The target was a 4'-phosphopantetheinyl transferase domain-containing protein from Saccharomycetales.

Target sequence: MSRQVLGLGNDVVNIQRFRNILVHHGINSSYVKRLTQRILNERHEYPRFASLLPKGISGEISGDKIDSSTLHRCCQILAGSWASKEALFKSLDPHHQKHFVFKNWYKWNDENGKPNIQIDRSVAPSDNMTEDQFMLSISHDGDMLIATVLRIGNVELPDR

Starting minibinder sequence: DREVRRLRRELMRAYRRFERSGTKEDLRAASRAFKAAQRAEPLDELIEFANKEGVDSSVIIFFKLSDEENFDDFAELLTND

Structure prediction before any mutation:
């Protein structure tokens, strides 16, 4: 048995694109709620995003105000999750790409702050399951965020 | 099979039009072409073909997830209009 890189994916996203969507529709809008719930894992990602939402503020654009640093943090969460899962998708074989759903996967940081990506076993069907491991790296500069995913699995080497 | 090859060609024509225009109208046409092709062959084989042809993975994911009821939920992430 040998550990091999079986797939590699990356994705680059402009965080400003998420900002434009959130501002246009309003961060508390039903549109934004549906969009974020399709991208973010319900158990491991959405609660953190939701904790940043302003209380008592309508979802309508007109009359709404949101602190710019809070808005930026919301956009970072969405863009980071999006780019990580796009990179993950690119690392998968076609069978697992067939079953891929954004919200069945989640990004999390370990005790050292290292980002990881993982399937949520409580919601994902057995067809999505894999024994492969995934390494995630995220960098950003200004409004650009890049995520890279390596898919690592075991391969039996042929005898000579 | 001839039908699979025809549907793949129609998909790529629609996708390339979207790639040039970036419009929701062209994305919707490409999505419909993908769904038609999906009915004629296994989804994993269609995804493999699309990957080899250089279709953007975010668009492939959109094709598999969207339908007429939820098209707009992701379309703004992929379009310029």
């Amino acid at each position: 048995m040998s550990r091999q890189v079986l797939g590699l994916g990356n994705d680059v996203v402009n965080i400003q694109r998420f900002r434009n969507i959130l501002v246009h529709h309003g961060i508390n809008s039903s549109y934004v709620k549906r969009l974020t719930q399709r991208i973010l894992n319900e158990r491991h990602e959405y609660p953190r995003f939701a904790s940043l939402l302003p209380k008592g503020i309508s979802g309508e654009i007109s009359g709404d105000k949101i602190d710019s640093s809070t808005l930026h943090r919301c956009c970072q969460i969405l863009a980071g999750s999006w780019a990580s899962k796009e990179a993950l998708f690119k690392s998968l074989d076609p069978h697992h790409q067939k079953h891929f759903v954004f919200k069945n996967w989640y990004k999390w940081n370990d005790e050292n702050g290292k980002p990881n990506i993982q399937i949520d076993r409580s919601v994902a069907p057995s067809d999505n399951m894999t024994e492969d491991q995934f390494m995630l790296s995220i960098s950003h500069d200004g409004d650009m965020l890049i995520a890279t995913v390596l898919r690592i699995g075991n391969v039996e080497l042929p005898d000579r | 099979d001839r039908e699979v090859r025809r549907l793949r060609r129609e998909l790529m024509r629609a996708y390339r039009r979207f790639e040039r225009s970036g419009t929701k109208e062209d994305l919707r046409a490409a999505s419909r072409a993908f769904k038609a092709a999906q009915r004629a062959e296994p989804l994993d084989e269609l995804i493999e073909f699309a990957n080899k042809e250089g279709v953007d993975s975010s668009v492939i994911i959109f094709f598999k997830l969207s339908d007429e009821e939820n098209f707009d939920d992701f379309a703004e992430l992929l379009t310029n209009d």

All structures and binding outcomes described here were computed, and none was measured experimentally.

## Trial 1: E76N

Binder Glu76, in helix 5, lay against target Ile21 and hydrogen-bonded to His25 and, through its backbone, to Arg17. The E76N variant was predicted to bind much worse than the starting design, which remained the baseline. Asn76 held no lasting contact, and neighbouring interactions shifted. The shorter, uncharged side chain probably could not reach His25.

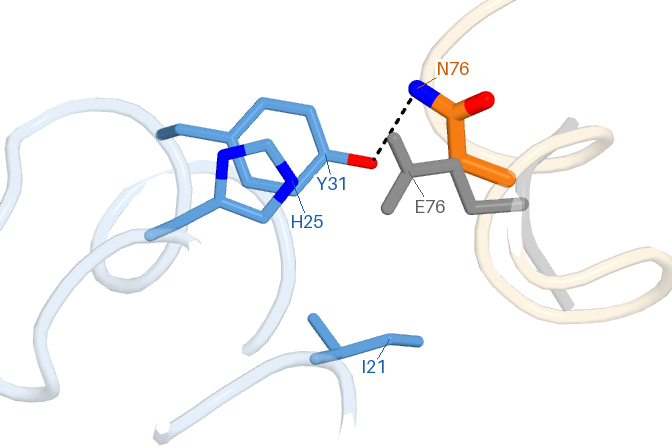
E76N with target Ile21, His25 and Tyr31; close-ups show the old side chain in gray, the new in orange and target residues in blue. Each close-up shows one of several predicted models, with close polar atoms joined by dashes; the text follows the consensus of the predictions, so the two can differ.

## Trial 2: N51Q+D72E

Binder Asn51, in helix 3, hydrogen-bonded to target Gln97, while the backbone of binder Asp72, in helix 5, bonded to target Tyr31. N51Q+D72E gave a predicted improvement and became the baseline. Each substitution added a methylene group while preserving the functional group and the hydrogen bond. The contacts did not explain the gain, and neither substitution could be credited alone.

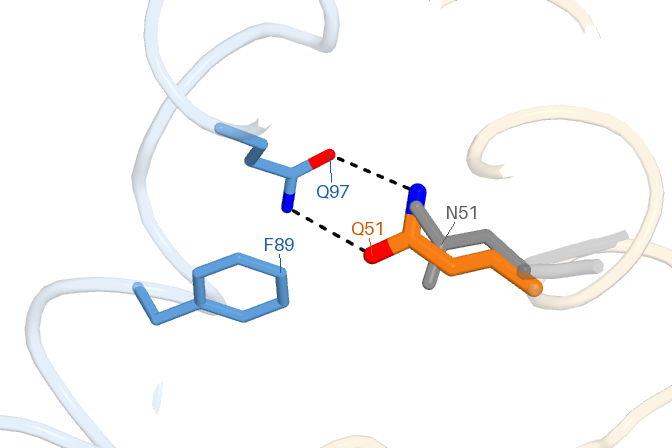
N51Q with target Phe89 and Gln97.

## Trial 3: E48V

Binder Glu48, in helix 3, rested on target Pro94. The predicted binding outlook for E48V was neutral, and Glu48 was retained. Valine touched the same proline, suggesting that this contact needed no charge.

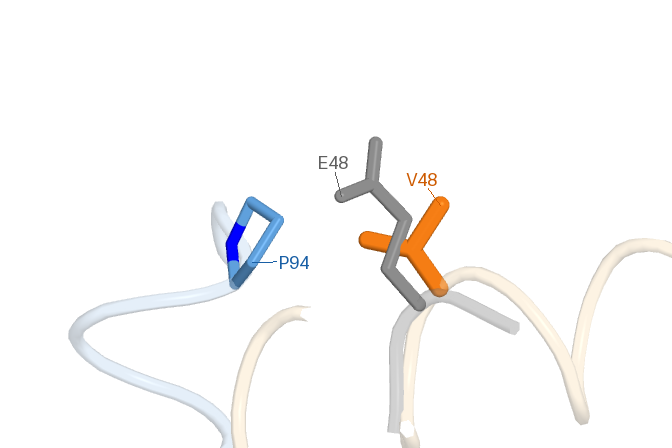
E48V with target Pro94.

## Trial 4: I61V+L77E

Binder Ile61, in helix 4, contacted target Phe89, Phe100 and Phe102. Binder Leu77, in helix 5, sat against target Phe18, Ile21 and Trp82, its backbone bonded to Arg17. Predicted affinity declined steeply with I61V+L77E, and the pair was rejected. No reliable binding arrangement emerged. Trimming one hydrophobic anchor or placing a carboxylate at the other could each have been responsible.

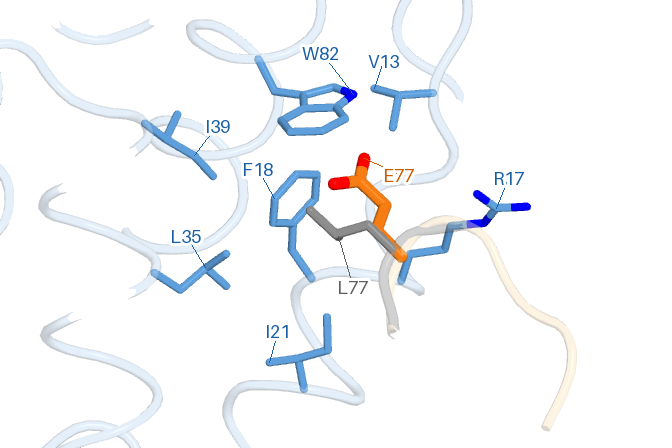
L77E, superimposed on the baseline, with target Arg17, Phe18, Ile21 and Trp82 among the surrounding residues.

## Trial 5: F74G+E76I

Binder Phe74, in helix 5, nestled among target Leu35, Arg38, Ile39, Trp82 and Phe102. Binder Glu76 now touched target Ile21 and hydrogen-bonded to His25 and Tyr31. Following F74G+E76I, the modelled complex was far less stable, and the baseline stood. The binder adopted another orientation in which neither new residue engaged the target consistently. Glycine removed a large ring and favors helices poorly, while isoleucine lacks a hydrogen-bonding side chain, so either may have contributed.

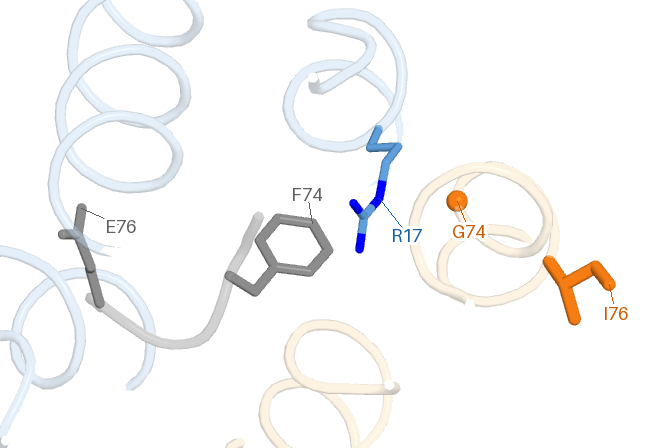
F74G+E76I, with the two binders superimposed, beside target Arg17.

## Trial 6: L77R

Binder Leu77 occupied the nonpolar patch formed by target Phe18, Ile21 and Trp82. Swapped into the baseline, L77R severely impaired predicted binding and was discarded. The binder was repositioned, with Arg77 forming salt bridges to target Asp11 and Glu86 but lying near the like-charged Lys90. These ion pairs apparently could not replace leucine's hydrophobic packing.

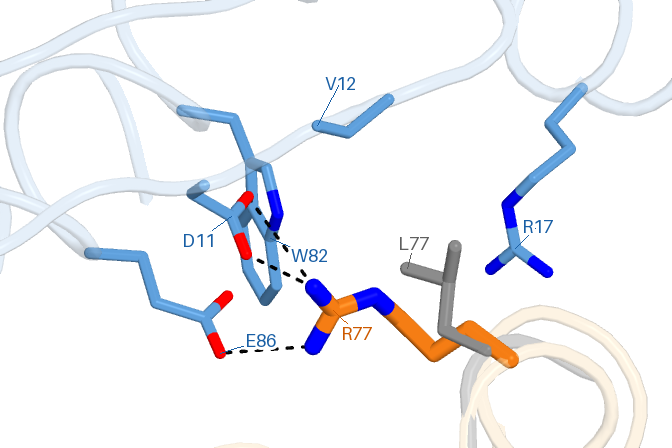
L77R, with the two binders superimposed, among target Asp11, Val12, Arg17, Trp82 and Glu86.

## Trial 7: D56S

Binder Asp56, in the loop before helix 4, had no persistent target contact. The D56S variant was predicted to bind about equally well and was not adopted. Serine likewise stayed clear of the target, which probably explained the tolerance.

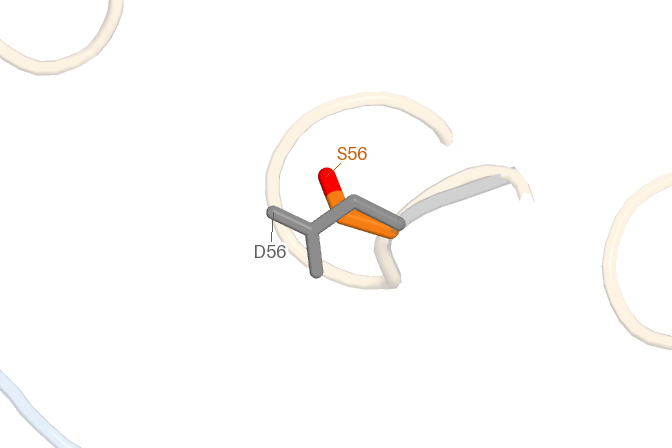
D56S, with no target residue near enough to be drawn.

## Trial 8: I47R+L65H

Binder Ile47, in helix 3, lay along target Gln97 and Lys98, and binder Leu65, in helix 4, met target Phe102. I47R+L65H caused a large predicted impairment and was set aside. The binder could not be placed with confidence. Arginine may have been repelled by Lys98, and histidine may have been too polar beside Phe102, but their effects were not separated.

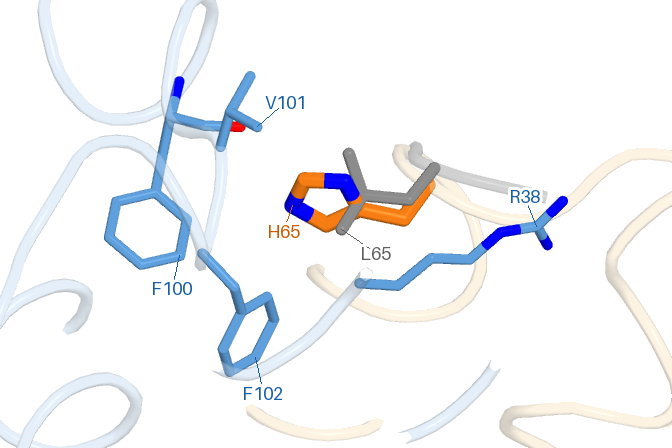
L65H with target Arg38, Phe100, Val101 and Phe102.

## Trial 9: I47Q

Binder Ile47, the neighbour of target Gln97 and Lys98, was next replaced alone. The predicted binding outlook for I47Q was strongly negative, so isoleucine stayed. The new glutamine hydrogen-bonded to Gln97, but binder Asp44 and Glu48 lost their hold on target Pro94, and Asp44 also left Lys98. Nonpolar packing here seemed to seat helix 3 better than a hydrogen bond did.

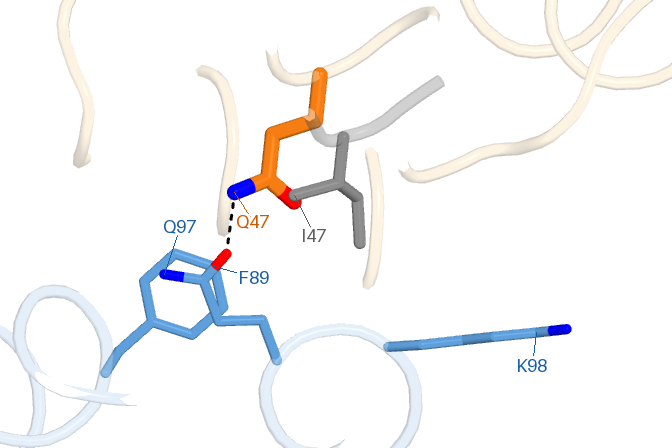
I47Q with target Phe89, Gln97 and Lys98.

## Trial 10: K64N+F74E

Binder Lys64, in helix 4, touched target Lys98 and Phe100 and hydrogen-bonded to their backbones, while binder Phe74 filled the pocket around target Leu35, Ile39 and Trp82. Predicted affinity fell far below the baseline with K64N+F74E, which was dropped. No dependable complex was obtained. A charge in the largely hydrophobic pocket was a plausible cause, although shortening residue 64 may also have mattered.

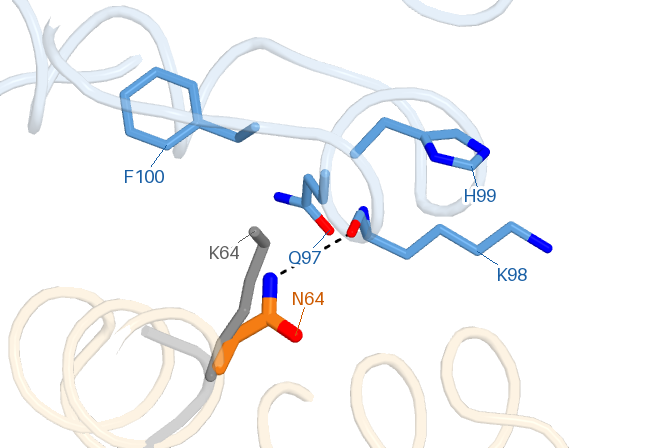
K64N with target Gln97, Lys98, His99 and Phe100.

## Trial 11: K64M

Binder Lys64, with its bonds to the target backbone at Lys98 and Phe100, was then changed by itself. Following K64M, the modelled complex was more stable, and this variant became the baseline. Met64 gave up those bonds and settled against target Phe89 and Lys98, while binder Ile60 lost touch with Phe89. A long, uncharged side chain probably suited the aromatic surface and avoided the cost of burying an amine.

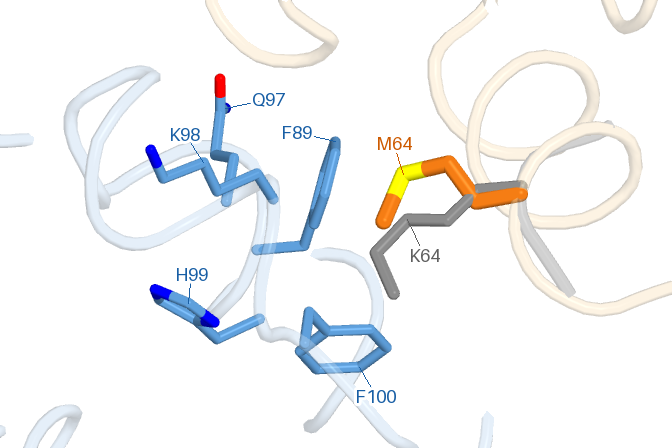
K64M with target Phe89, Gln97, Lys98, His99 and Phe100.

## Trial 12: I47M+L77I

Binder Ile47 adjoined target Gln97 and Lys98, and binder Leu77 covered target Phe18, Ile21 and Trp82. Introducing I47M+L77I greatly weakened predicted binding, and neither was kept. Both residues preserved their packing partners, and Met47 also reached target Phe89. However, the binder's backbone bonds from residue 77 to target Arg17 and from Glu72 to target Tyr31 disappeared. Shape thus appeared to matter as well as hydrophobicity, at one or both positions.

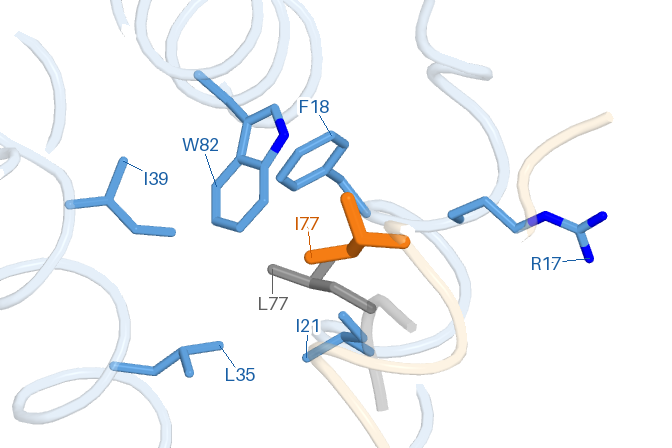
L77I with target Arg17, Phe18, Ile21, Leu35, Ile39 and Trp82.

## Trial 13: E72N

Binder Glu72 engaged the target only through a backbone hydrogen bond to Tyr31. The E72N variant was predicted to bind far worse and was rejected. It yielded no trustworthy docking arrangement, which the backbone contact did not explain. Since aspartate and glutamate had both supported the complex, negative charge may have mattered.

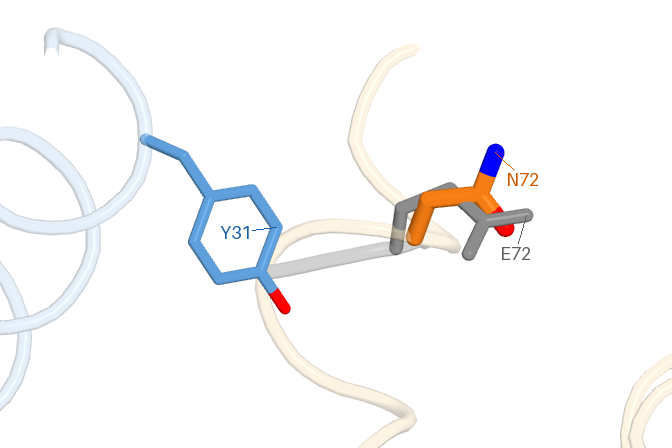
E72N, superimposed on the baseline, beside target Tyr31.

## Trial 14: S57M+I61T

In helix 4, binder Ser57 touched target Phe89 and Lys90, and binder Ile61 contacted target Glu86, Phe89, Phe100 and Phe102. S57M+I61T brought a large predicted loss, leaving the baseline unchanged. Met57 kept the same partners, whereas Thr61 hydrogen-bonded to Glu86 but no longer reached Phe100. Binder Phe74 also parted from target Phe102. Poorer filling of the aromatic cluster was a possible cause, as was crowding by methionine.

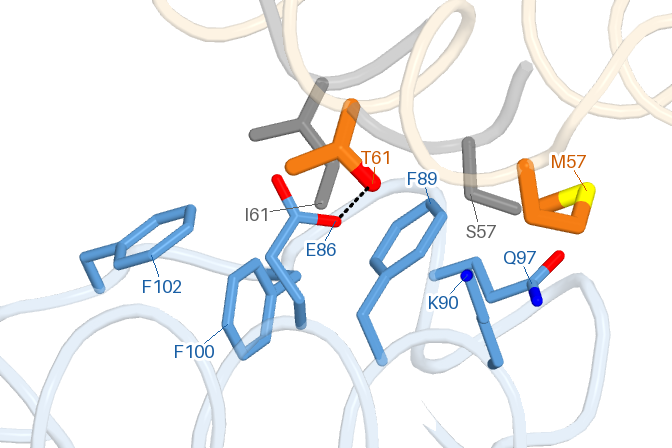
S57M+I61T with target Glu86, Phe89, Lys90, Gln97, Phe100 and Phe102.

## Trial 15: E72M

Binder Glu72, whose backbone bonded to target Tyr31, was replaced with methionine. The predicted outlook for E72M was sharply negative, and glutamate was retained. Again no convincing complex formed. Neither a polar nor a nonpolar neutral residue had served, strengthening the inference that charge mattered, perhaps through longer-range attraction to target Arg34 and Arg38.

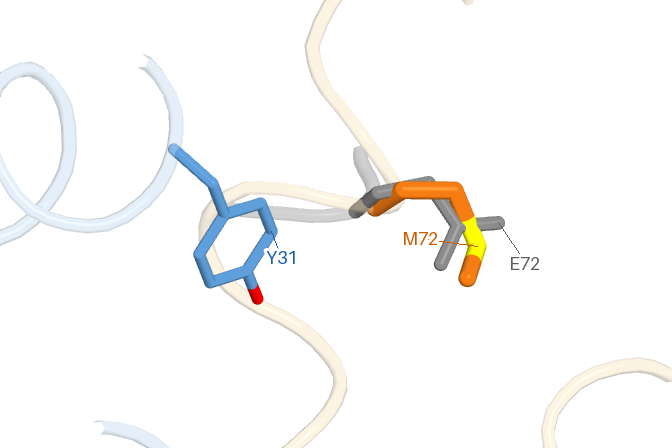
E72M, superimposed on the baseline, beside target Tyr31.

## Trial 16: Q51S

Binder Gln51 hydrogen-bonded to target Gln97. Predicted affinity with Q51S showed little departure from the baseline, which was kept. Ser51 made no sustained contact, while binder Ser57 gained a hydrogen bond to target Glu86. The bond to Gln97 therefore seemed dispensable or readily compensated.

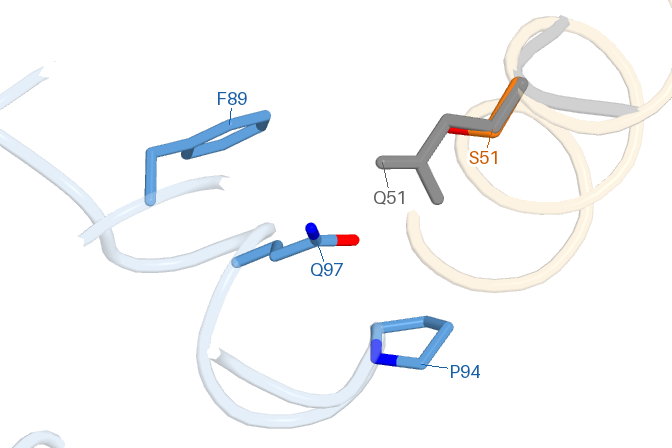
Q51S with target Phe89, Pro94 and Gln97.

## Final design and target preferences

The best design carried N51Q+D72E+K64M. It was predicted to bind far better than the starting design, with a confidently modelled interface.

Final sequence: DREVRRLRRELMRAYRRFERSGTKEDLRAASRAFKAAQRAEPLDELIEFAQKEGVDSSVIIFFMLSDEENFEDFAELLTND

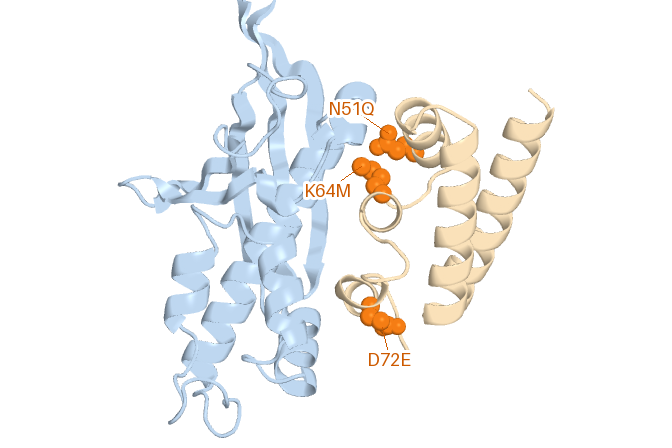
The final complex, with the target in pale blue, the binder in pale orange and side chains differing from the start as orange spheres.

The predictions favored a well-fitted hydrophobic core. In helix 5, binder Phe74 and Leu77 covered the target surface around Phe18, Ile21, Leu35, Ile39 and Trp82. In helix 4, binder Ile61, Met64 and Leu65 met the target's cluster of Phe89, Phe100 and Phe102, and in helix 3, binder Ile47 lay against target Gln97 and Lys98. Single substitutions supported isoleucine at 47, methionine at 64 and leucine at 77, whereas positions 61, 65 and 74 were changed only in pairs.

Beside this core, the predictions favored an acidic residue at binder position 72 and glutamate at 76, facing target His25 and Tyr31. Binder Asp73 formed salt bridges with target Arg34 and Arg38 but was never varied. Binder positions 48, 51 and 56 tolerated the substitutions tried. The predictions argued against neutralizing 72 or 76 and against shrinking the hydrophobic anchors or making them polar, even where a new hydrogen bond or salt bridge resulted.